The target is a metallo-beta-lactamase domain-containing protein from Pirellulaceae.

Target sequence: MKTLEVHCLGTAGYHPNESRHTSCYFLPKSGVLLDAGTGIFRLPKLIETDHLDILLSHAHLDHVVGLTFLLDILHQRPVKEVCVWGQREKLAAIREHLFHESLFPVAIPVTWHAIDDQSTCDLHGTEMSWRPQEHPGGSVAYRLHTPRPESSASDPPAVLVYATDTLGEDDPESLRWMSGADLLMHECNFDNQNQKWAEKTGHCYLRKVLDIAGQTKPRRLLLTHINPIAELEIGDEGQSLDCPIEIATDGLSVAF

Starting nanobody, numbered sequentially rather than by an antibody scheme: EVQLQESGGGLVQAGGSLRLSCAASGSISDYSFVGWYRQAPGKQREVVAVIKRSGVIQYVDSVKGRFTISRDNAKNTVYLQMNSLKPEDTAVYYCNVIGVLGGLYQEWGKGTLVTVSS

Computed backbone of the complex, before any changes:
């Protein structure tokens, strides 16, 4: 079967550093963008569709500030439709506060879609579902089912799970929901020495993420939301997984 | 500095049509985004239709197939043909231009009220 790719446009949590912009991941074949952090400026040359669907995990600035870059992006590469998806209250906060006249007084030509009233949504051929997560102010994980290029109706879709800004959802129902992904993209902001700090800030440490991956059995694990001041190393612990594991870096492209 | 003036709003019964016009005091051909937004009472202003400088056109899903945006660059005018109007289309409609030529520039019209009765 033909693969799909995710392009890592911004891989840091919280703030950028010299090598990492903030959370933004792009799926060129489906036109789906996962968060809109500072890394979004890299988007124009990657757009292959006549639409964009931007999925927001939540409204913290490192995940949404790049929405204010959209006018330049769409000027460089216009498309017929740009949709922004997220929880109703998060979208309202973005529209009222981030696009307040004192902060960014220029309208952006996007359609805003609340996810709250639907268990699944169609993103121009990708089926999206979502699940709430524990994080200050709340966040959501996304599960995407995308038909593979040149596939028949009998072929299974590609499955991607994007879980960022979470304490690590490991109740049985959450594990079942995340299970069987071709690619699990999971935040891993801290190493094992910082478990307390991960828990205080609503984030994960390495062992927690590896335990979740071990139970959900993805074909590939990509660690995201990388701490901009303390680079993560997997070490020997990654050997316990039956699948490849990578730390996301800006410019990385991952097949799944 | 361009000034924008909308016209063509009014009261219409459901199923009816209206054509909105937006006359600009200067050239609109160089702006990156030219289009129409609307704001229903108690709601936030939302995009309706936008023409990009490249000629690419965007519509919000709720108006696709019913509304048509066009422009006449020689007359510096933008149009919104609104067919099969529904009560939920009731709003103040605003003309908007956005330029990104070395910075961000935006102008709004004063708005024109469209009321669709059932």
């Amino acid at each position: 079967m033909k693969t799909l790719e995710v392009h890592c446009l911004g891989t840091a949590g919280y703030h950028p550093n010299e090598s990492r912009h903030t959370s933004c991941y792009f799926l060129p074949k489906s036109g789906v963008l996962l968060d809109a952090g500072t890394g979004i400026f890299r988007l124009p040359k990657l757009i292959e569709t006549d639409h964009l669907d931007i999925l927001l995990s939540h409204a913290h600035l490192d995940h949404v500030v790049g929405l204010t870059f959209l006018l330049d992006i769409l000027h460089q590469r216009p498309v017929k439709e740009v949709c922004v998806w997220g929880q109703r209250e998060k979208l309202a906060a973005i529209r009222e506060h981030l696009f307040h006249e004192s902060l960014f007084p220029v309208a952006i030509p996007v359609t805003w879609h609340a996810i709250d009233d639907q268990s699944t949504c169609d993103l121009h051929g990708t089926e999206m579902s979502w699940r709430p997560q524990e994080h200050p102010g709340g966040s959501v994980a996304y599960r995407l089912h995308t038909p593979r290029p040149e596939s028949s109706a009998s072929d299974p879709p590609a499955v991607l799970v994007y879980a960022t800004d979470t304490l690590g959802e490991d109740d049985p129902e959450s594990l079942r929901w995340m299970s069987g992904a071709d690619l699990l993209m999971h935040e891993c902001n801290f190493d094992n020495q910082n478990q307390k700090w991960a828990e205080k800030t609503g984030h994960c440490y390495l062992r927690k993420v590896l335990d979740i991956a071990g139970q959900t059995k993805p074909r590939r694990l990509l660690l995201t939301h990388i701490n901009p001041i303390a680079e993560l190393e997997i070490g020997d612990e990654g050997q316990s997984l039956d699948c490849p594991i990578e730390i996301a870096t800006d410019g990385l492209s991952v097949a799944f | 500095e361009v000034q924008l003036q909308e016209s063509g709003g009014g009261l219409v019964q459901a199923g009816g049509s209206l054509r909105l016009s937006c006359a600009a005091s200067g050239s609109i051909s160089d702006y990156s985004f030219v289009g129409w937004y609307r704001q229903a009472p108690g709601k936030q202003r939302e995009v309706v239709a936008v023409i990009k400088r490249s000629g690419v056109i965007q519509y919000v899903d709720s108006v696709k197939g019913r509304f048509t945006i066009s422009r006449d660059n020689a007359k510096n005018t933008v149009y919104l043909q609104m067919n099969s109007l529904k009560p939920e289309d009731t709003a103040v409609y605003y003309c908007n231009v956005i330029g990104v030529l070395g910075g961000l520039y935006q102008e709004w019209g004063k708005g024109t009220l469209v009321t669709v009765s059932s």

Every structure and change in binding described here is a computer prediction, with nothing measured at the bench.

The first mutant, V56T/I57T, is strongly disfavored by the calculation. In the starting nanobody, V56 of CDR2 rests against the target loop formed by P78, V79 and K80, while I57 only grazes K80. Threonine puts a hydroxyl at both positions, which may suit the loop's nonpolar surfaces poorly, but the mutant has no reliable pose in which to check. The starting design remains the current lead.

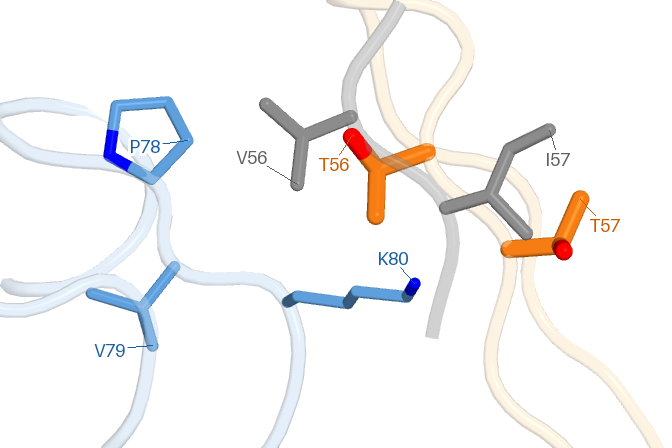
V56T/I57T beside target P78, V79 and K80, with old side chains in gray, new ones in orange and target residues in blue. Only one of the repeated predictions is pictured each time, with dashes for its possible hydrogen bonds; the discussion ignores those that don't recur across predictions.

F33W/Y59S is predicted to impair binding severely. The binder's F33, in CDR1, lies on a hydrophobic patch made by target L71 and L74, from a helix, and P109, from a loop. Y59 in CDR2 scarcely reaches target K80. Tryptophan may be too bulky for the patch, although with two mutations and no dependable model of the complex, the cause stays open.

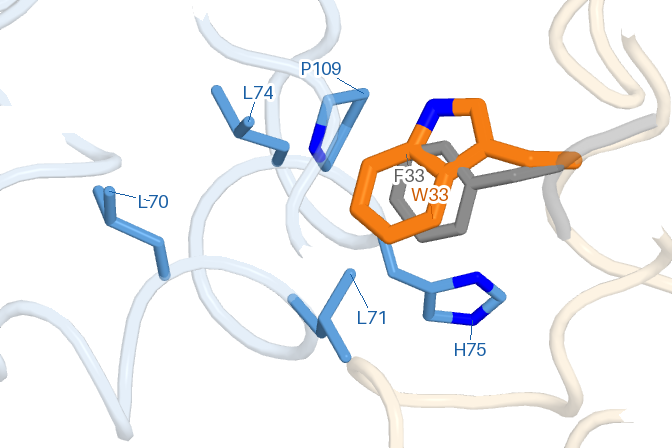
F33W laid onto the earlier design's pose, near target L71, L74, H75 and P109.

K52Y/I57T is far superior by the score and becomes the current lead. In CDR2, K52 lay against target P78 and hydrogen-bonded to the backbone of V79. Tyrosine gives up that bond but spans both P78 and L74, while the binder's V56 now touches only P78. T57 brushes target K80 just as isoleucine did. The likeliest source of the gain is therefore an aromatic ring replacing a flexible, charged chain on a nonpolar surface, though the mutations are not tested separately.

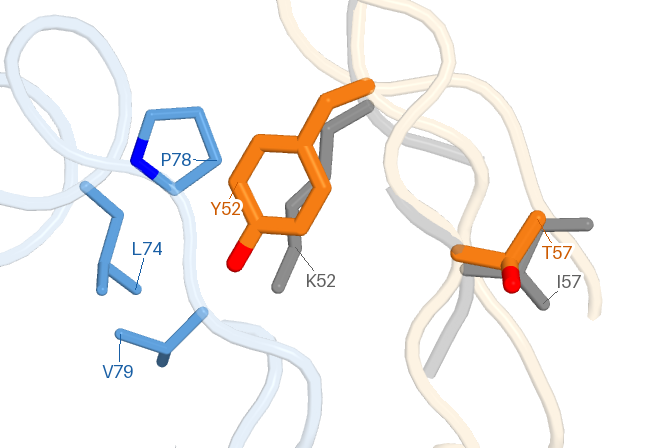
K52Y/I57T with target L74, P78 and V79.

The calculation heavily disfavors F33Q/L101K. In the current lead, F33 covers target L71, L74, H75 and P109, and L101 of CDR3 also leans on H75. The mutant yields no trustworthy pose. A polar amide and a charged amine are plausibly poor substitutes for these hydrophobic side chains, and either could be responsible.

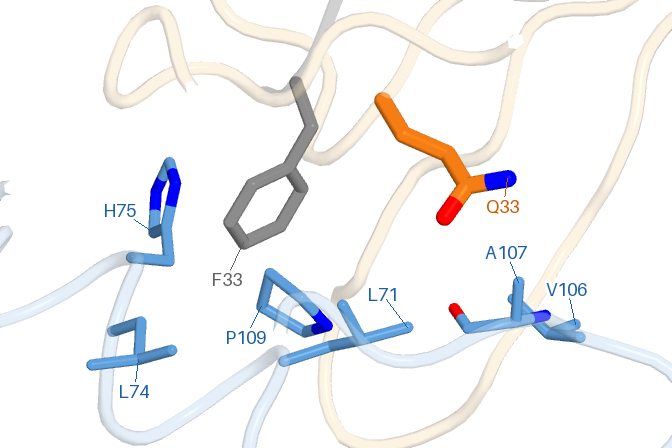
F33Q among target L71, L74, H75, V106, A107 and P109.

Y52W/V56I is inferior by the score. Both residues grow and reach further: W52 adds target H75, I56 adds target V79, and the binder's V50 also meets P109. However, the binder's F33 loses target L74 and its Q58 loses E81. The extra bulk seems to come at the expense of neighboring contacts.

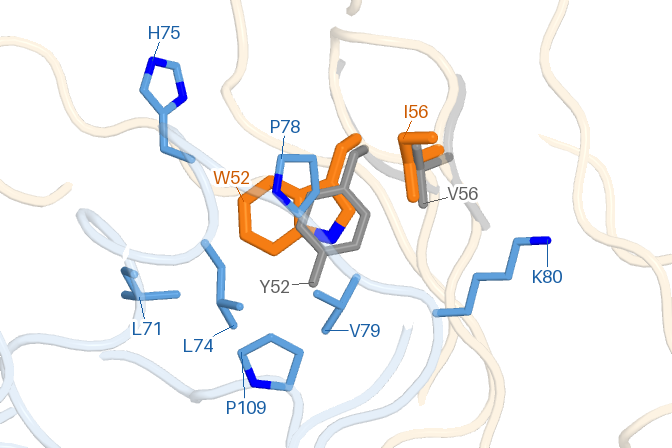
Y52W/V56I with target L74, H75, P78, V79 and nearby residues.

Y105R is predicted to improve binding and joins K52Y/I57T in the current lead. Neither tyrosine nor arginine at this CDR3 position makes a lasting contact with the target, so the contacts do not explain the gain. An effect on loop shape or overall charge is possible, but speculative.

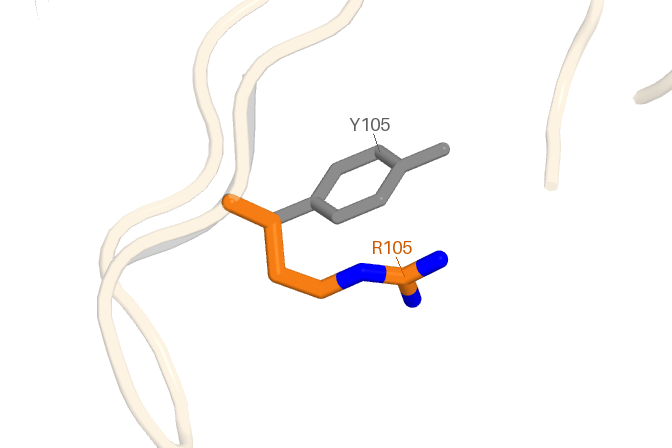
Y105R, with no target residue close enough to be drawn.

Y52W/V100I is much inferior by the score. W52 extends to target H75 and P109. In CDR3, I100 keeps valine's contacts with target L71 and H75 and adds the acidic D72, an unpromising partner for a hydrocarbon. The binder's Y59 gains a backbone hydrogen bond to target K80, but F33 again loses target L74, Q58 loses E81, and I98 loses A107. The losses shared with the previous tryptophan mutant suggest that the larger ring disturbs its neighbors.

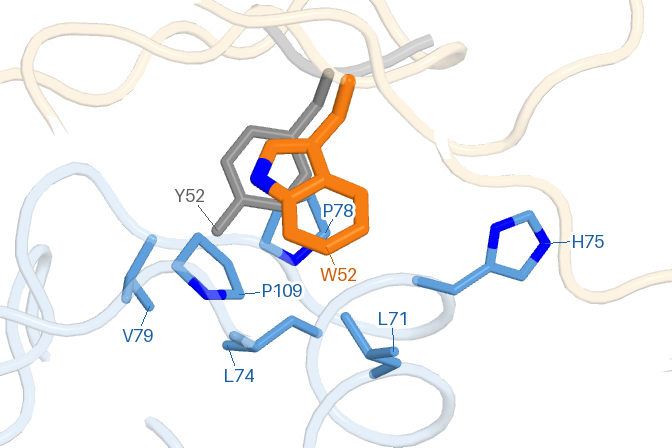
Y52W next to target L71, L74, H75, P78, V79 and P109.

A large drop in binding is predicted for Y52N/Q58N. N52 still touches target P78 but no longer reaches L74. In CDR2, Q58 lay along target K80 and E81 and hydrogen-bonded to the backbone of P109. The shorter N58 keeps the packing but bonds to the backbone of K80 instead. Each residue thus gives up a link between separate stretches of the target, and either loss could matter.

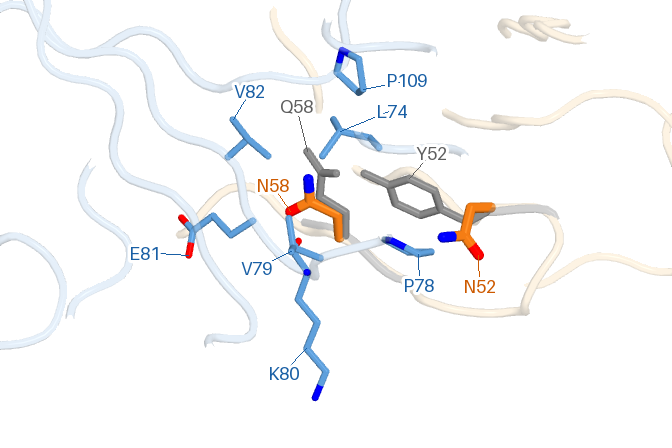
Y52N/Q58N with target L74, P78, K80, E81 and P109.

F33S/L104V is strongly disfavored by the calculation and cannot be placed on the target with confidence. Serine removes the ring that covered target L71, L74, H75 and P109. Valine shortens the binder's L104, a CDR3 residue that touched target L71 and F104. Losing hydrophobic surface in both places is a reasonable explanation, and this is another poor result for a mutant lacking F33.

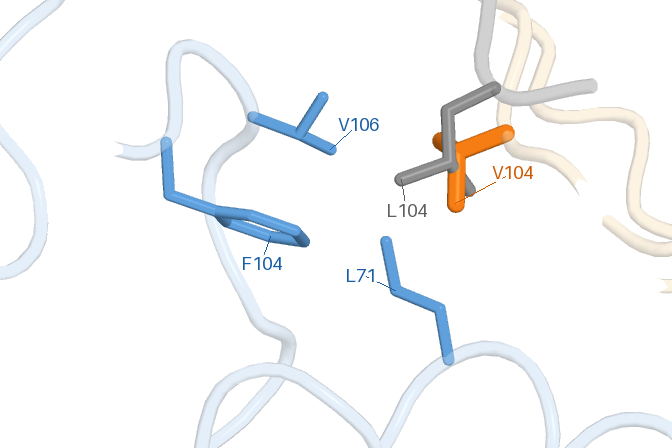
L104V near target L71, F104 and V106.

Q58E on its own is predicted to impair binding greatly, and no reliable pose emerges. Glutamate is about the size of glutamine but lacks the amide NH2 that can donate a hydrogen bond to the backbone of target P109. It would also set a negative charge beside target E81, already close to the binder's D61. A lost donor and charge repulsion probably both contribute.

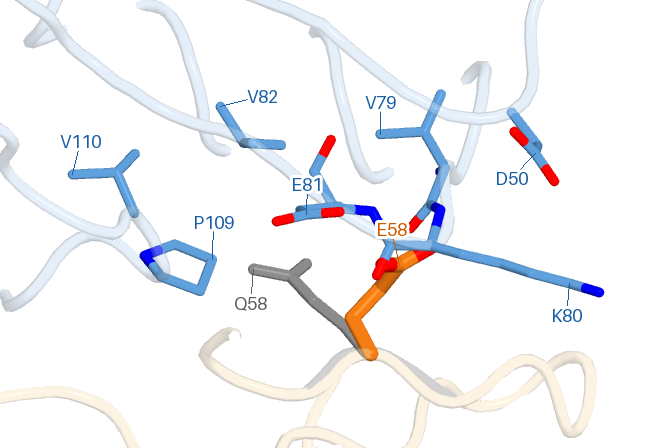
Q58E laid onto the earlier design's pose, near target K80, E81, V82 and P109.

The calculation favors Y59V/L104P, and both mutations enter the current lead. The binder's P104 trades leucine's contact with target L71 for one with V106 while keeping target F104, and proline may also stiffen CDR3. V59, like the tyrosine before it, hardly touches target K80. Nearby, however, the binder's Y52 gains a hydrogen bond to the backbone of target V79, and Q58 gains one to that of V82, while I98 loses target A107. Better seating of CDR2 could account for the gain, but neither mutation can be credited alone.

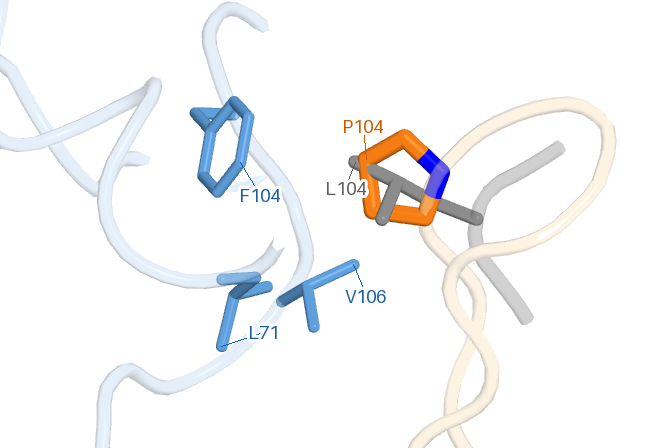
L104P with target L71, F104 and V106.

Y52W/V56M is far inferior by the score. Y52 now lies across target L74, P78 and V79 and bonds to the V79 backbone, whereas W52 keeps only P78. M56 spreads onto target V79 and K80, and the binder's I98 regains A107. Against that, framework V47 loses target P109 and V110, and Q58 loses its bond to V82. Tryptophan has fared poorly with every partner mutation, which suggests that a bigger ring is no replacement for tyrosine's fit.

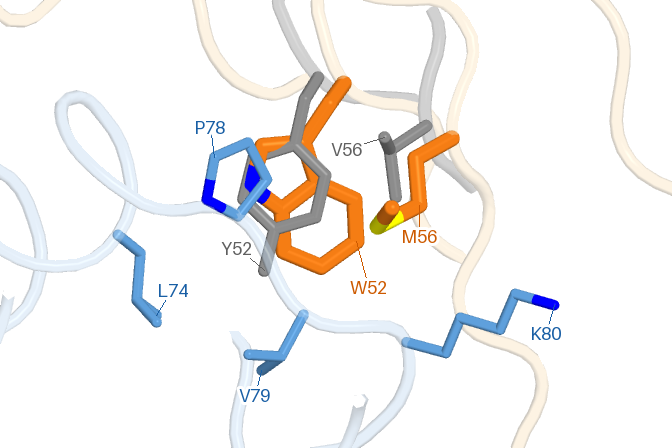
Y52W/V56M beside target L74, P78, V79 and K80.

F33S/I98M is predicted to weaken binding sharply. S33 makes no stable contact where phenylalanine covered target L71, L74 and P109. In CDR3, I98 sat against target L71 and V106, but M98 only skims L71. The whole nanobody shifts: R45 loses its backbone hydrogen bond to target R95, Y52 loses its bond to V79, and Q58 leaves E81. Such distant losses suggest that F33, I98 or both help fix the binder's orientation.

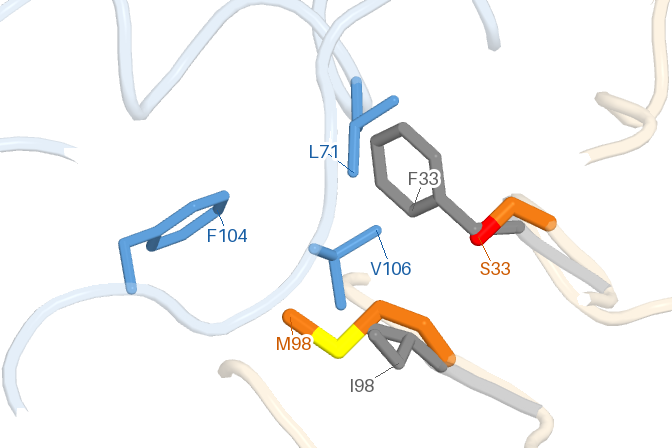
F33S/I98M, with the old binder laid onto the new pose, near target L71, F104 and V106.

The single mutation Y52N is heavily disfavored by the calculation. Asparagine retains target P78 but loses L74, V79 and the backbone hydrogen bond. The binder's V47 also loses target V110, and Q58 loses its bond to V82. This isolates the value of tyrosine: a small polar side chain apparently cannot both cover the nonpolar surface and reach the backbone.

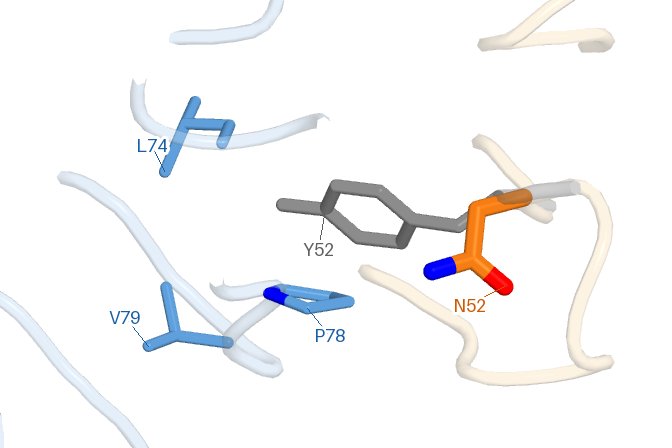
Y52N with target L74, P78 and V79.

Q58R is predicted to impair binding. Arginine preserves glutamine's contacts, including the bonds to the backbone of target V82 and P109, and adds packing on V110 and a hydrogen bond to T111. Yet the salt bridge between the binder's framework K64 and target E81 disappears, perhaps because the new positive charge competes with the lysine. Neither charge tried at position 58 matches the neutral amide.

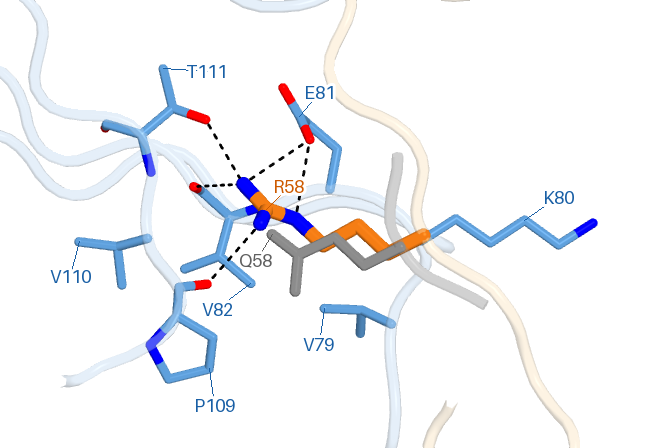
Q58R among target K80, E81, V82, P109, V110 and T111.

I98W is markedly inferior by the score. Isoleucine bridged target L71 and V106, while tryptophan leaves V106 and lies along the helix at L71, D72 and H75. The binder's V100 loses target L71, F33 loses L74, and Y52 loses its bond to V79. The large ring appears to displace well-fitted neighbors, so a compact side chain probably suits this spot better.

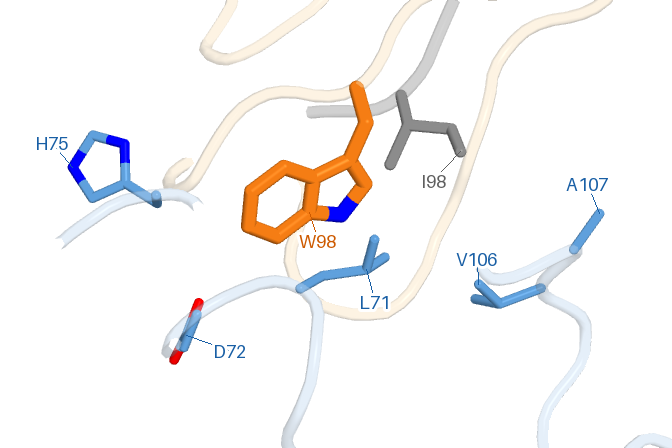
I98W with target L71, D72, H75, V106 and A107.

L101S/P104D is disfavored by the calculation. Position 101 makes no consistent target contact with either side chain. The binder's D104 keeps target V106 and picks up L71, and F33 gains H75. But aspartate loses target F104 and brings its negative charge close to D72. Repulsion and the loss of proline's rigid, nonpolar ring are plausible causes, although an indirect effect of L101S cannot be excluded.

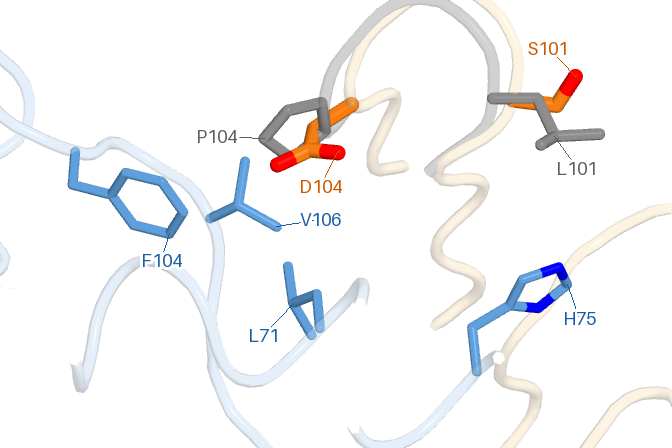
L101S/P104D near target L71, H75, F104 and V106.

The best design overall carries K52Y/I57T/Y59V/L104P/Y105R. It is far superior to the starting nanobody by the score, and its interface is predicted with confidence.

Final sequence: EVQLQESGGGLVQAGGSLRLSCAASGSISDYSFVGWYRQAPGKQREVVAVIYRSGVTQVVDSVKGRFTISRDNAKNTVYLQMNSLKPEDTAVYYCNVIGVLGGPRQEWGKGTLVTVSS

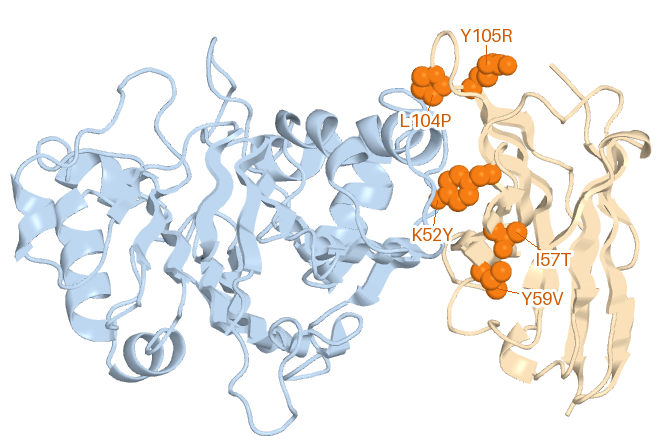
The final complex, with the target in pale blue, the binder in pale orange and the side chains that differ from the start as orange spheres.

The predictions favor a binder that covers the target's hydrophobic surface at L71, L74, P78, F104, V106 and P109 with closely fitted side chains. That means phenylalanine at binder position 33, tyrosine at 52 for both packing and a bond to the target's V79 backbone, and a compact isoleucine at 98. Valines at 56 and 100 and proline at 104 complete the patch, though their individual roles are less certain. At 58, neutral glutamine is preferred, bonding to the backbone of target V82 and P109. Arginine is favored over tyrosine at 105 for reasons the contacts do not reveal.

Around this core, the modeled complex uses binder positions that were never varied. S32 hydrogen-bonds to target H75, and Q106 to the backbone of target P105 and A107. From the framework, Y37 and W108 rest on target A107, V47 lies on P109 and V110, residues 44 to 46 engage R95, and K64 pairs with E81.

The calculations argue against replacing F33, shrinking Y52, putting tryptophan at 52 or 98, charging position 58, or placing an acid near target D72. Several mutants reach more target residues and still fare worse, so an added contact looks worthwhile only when the existing fit survives.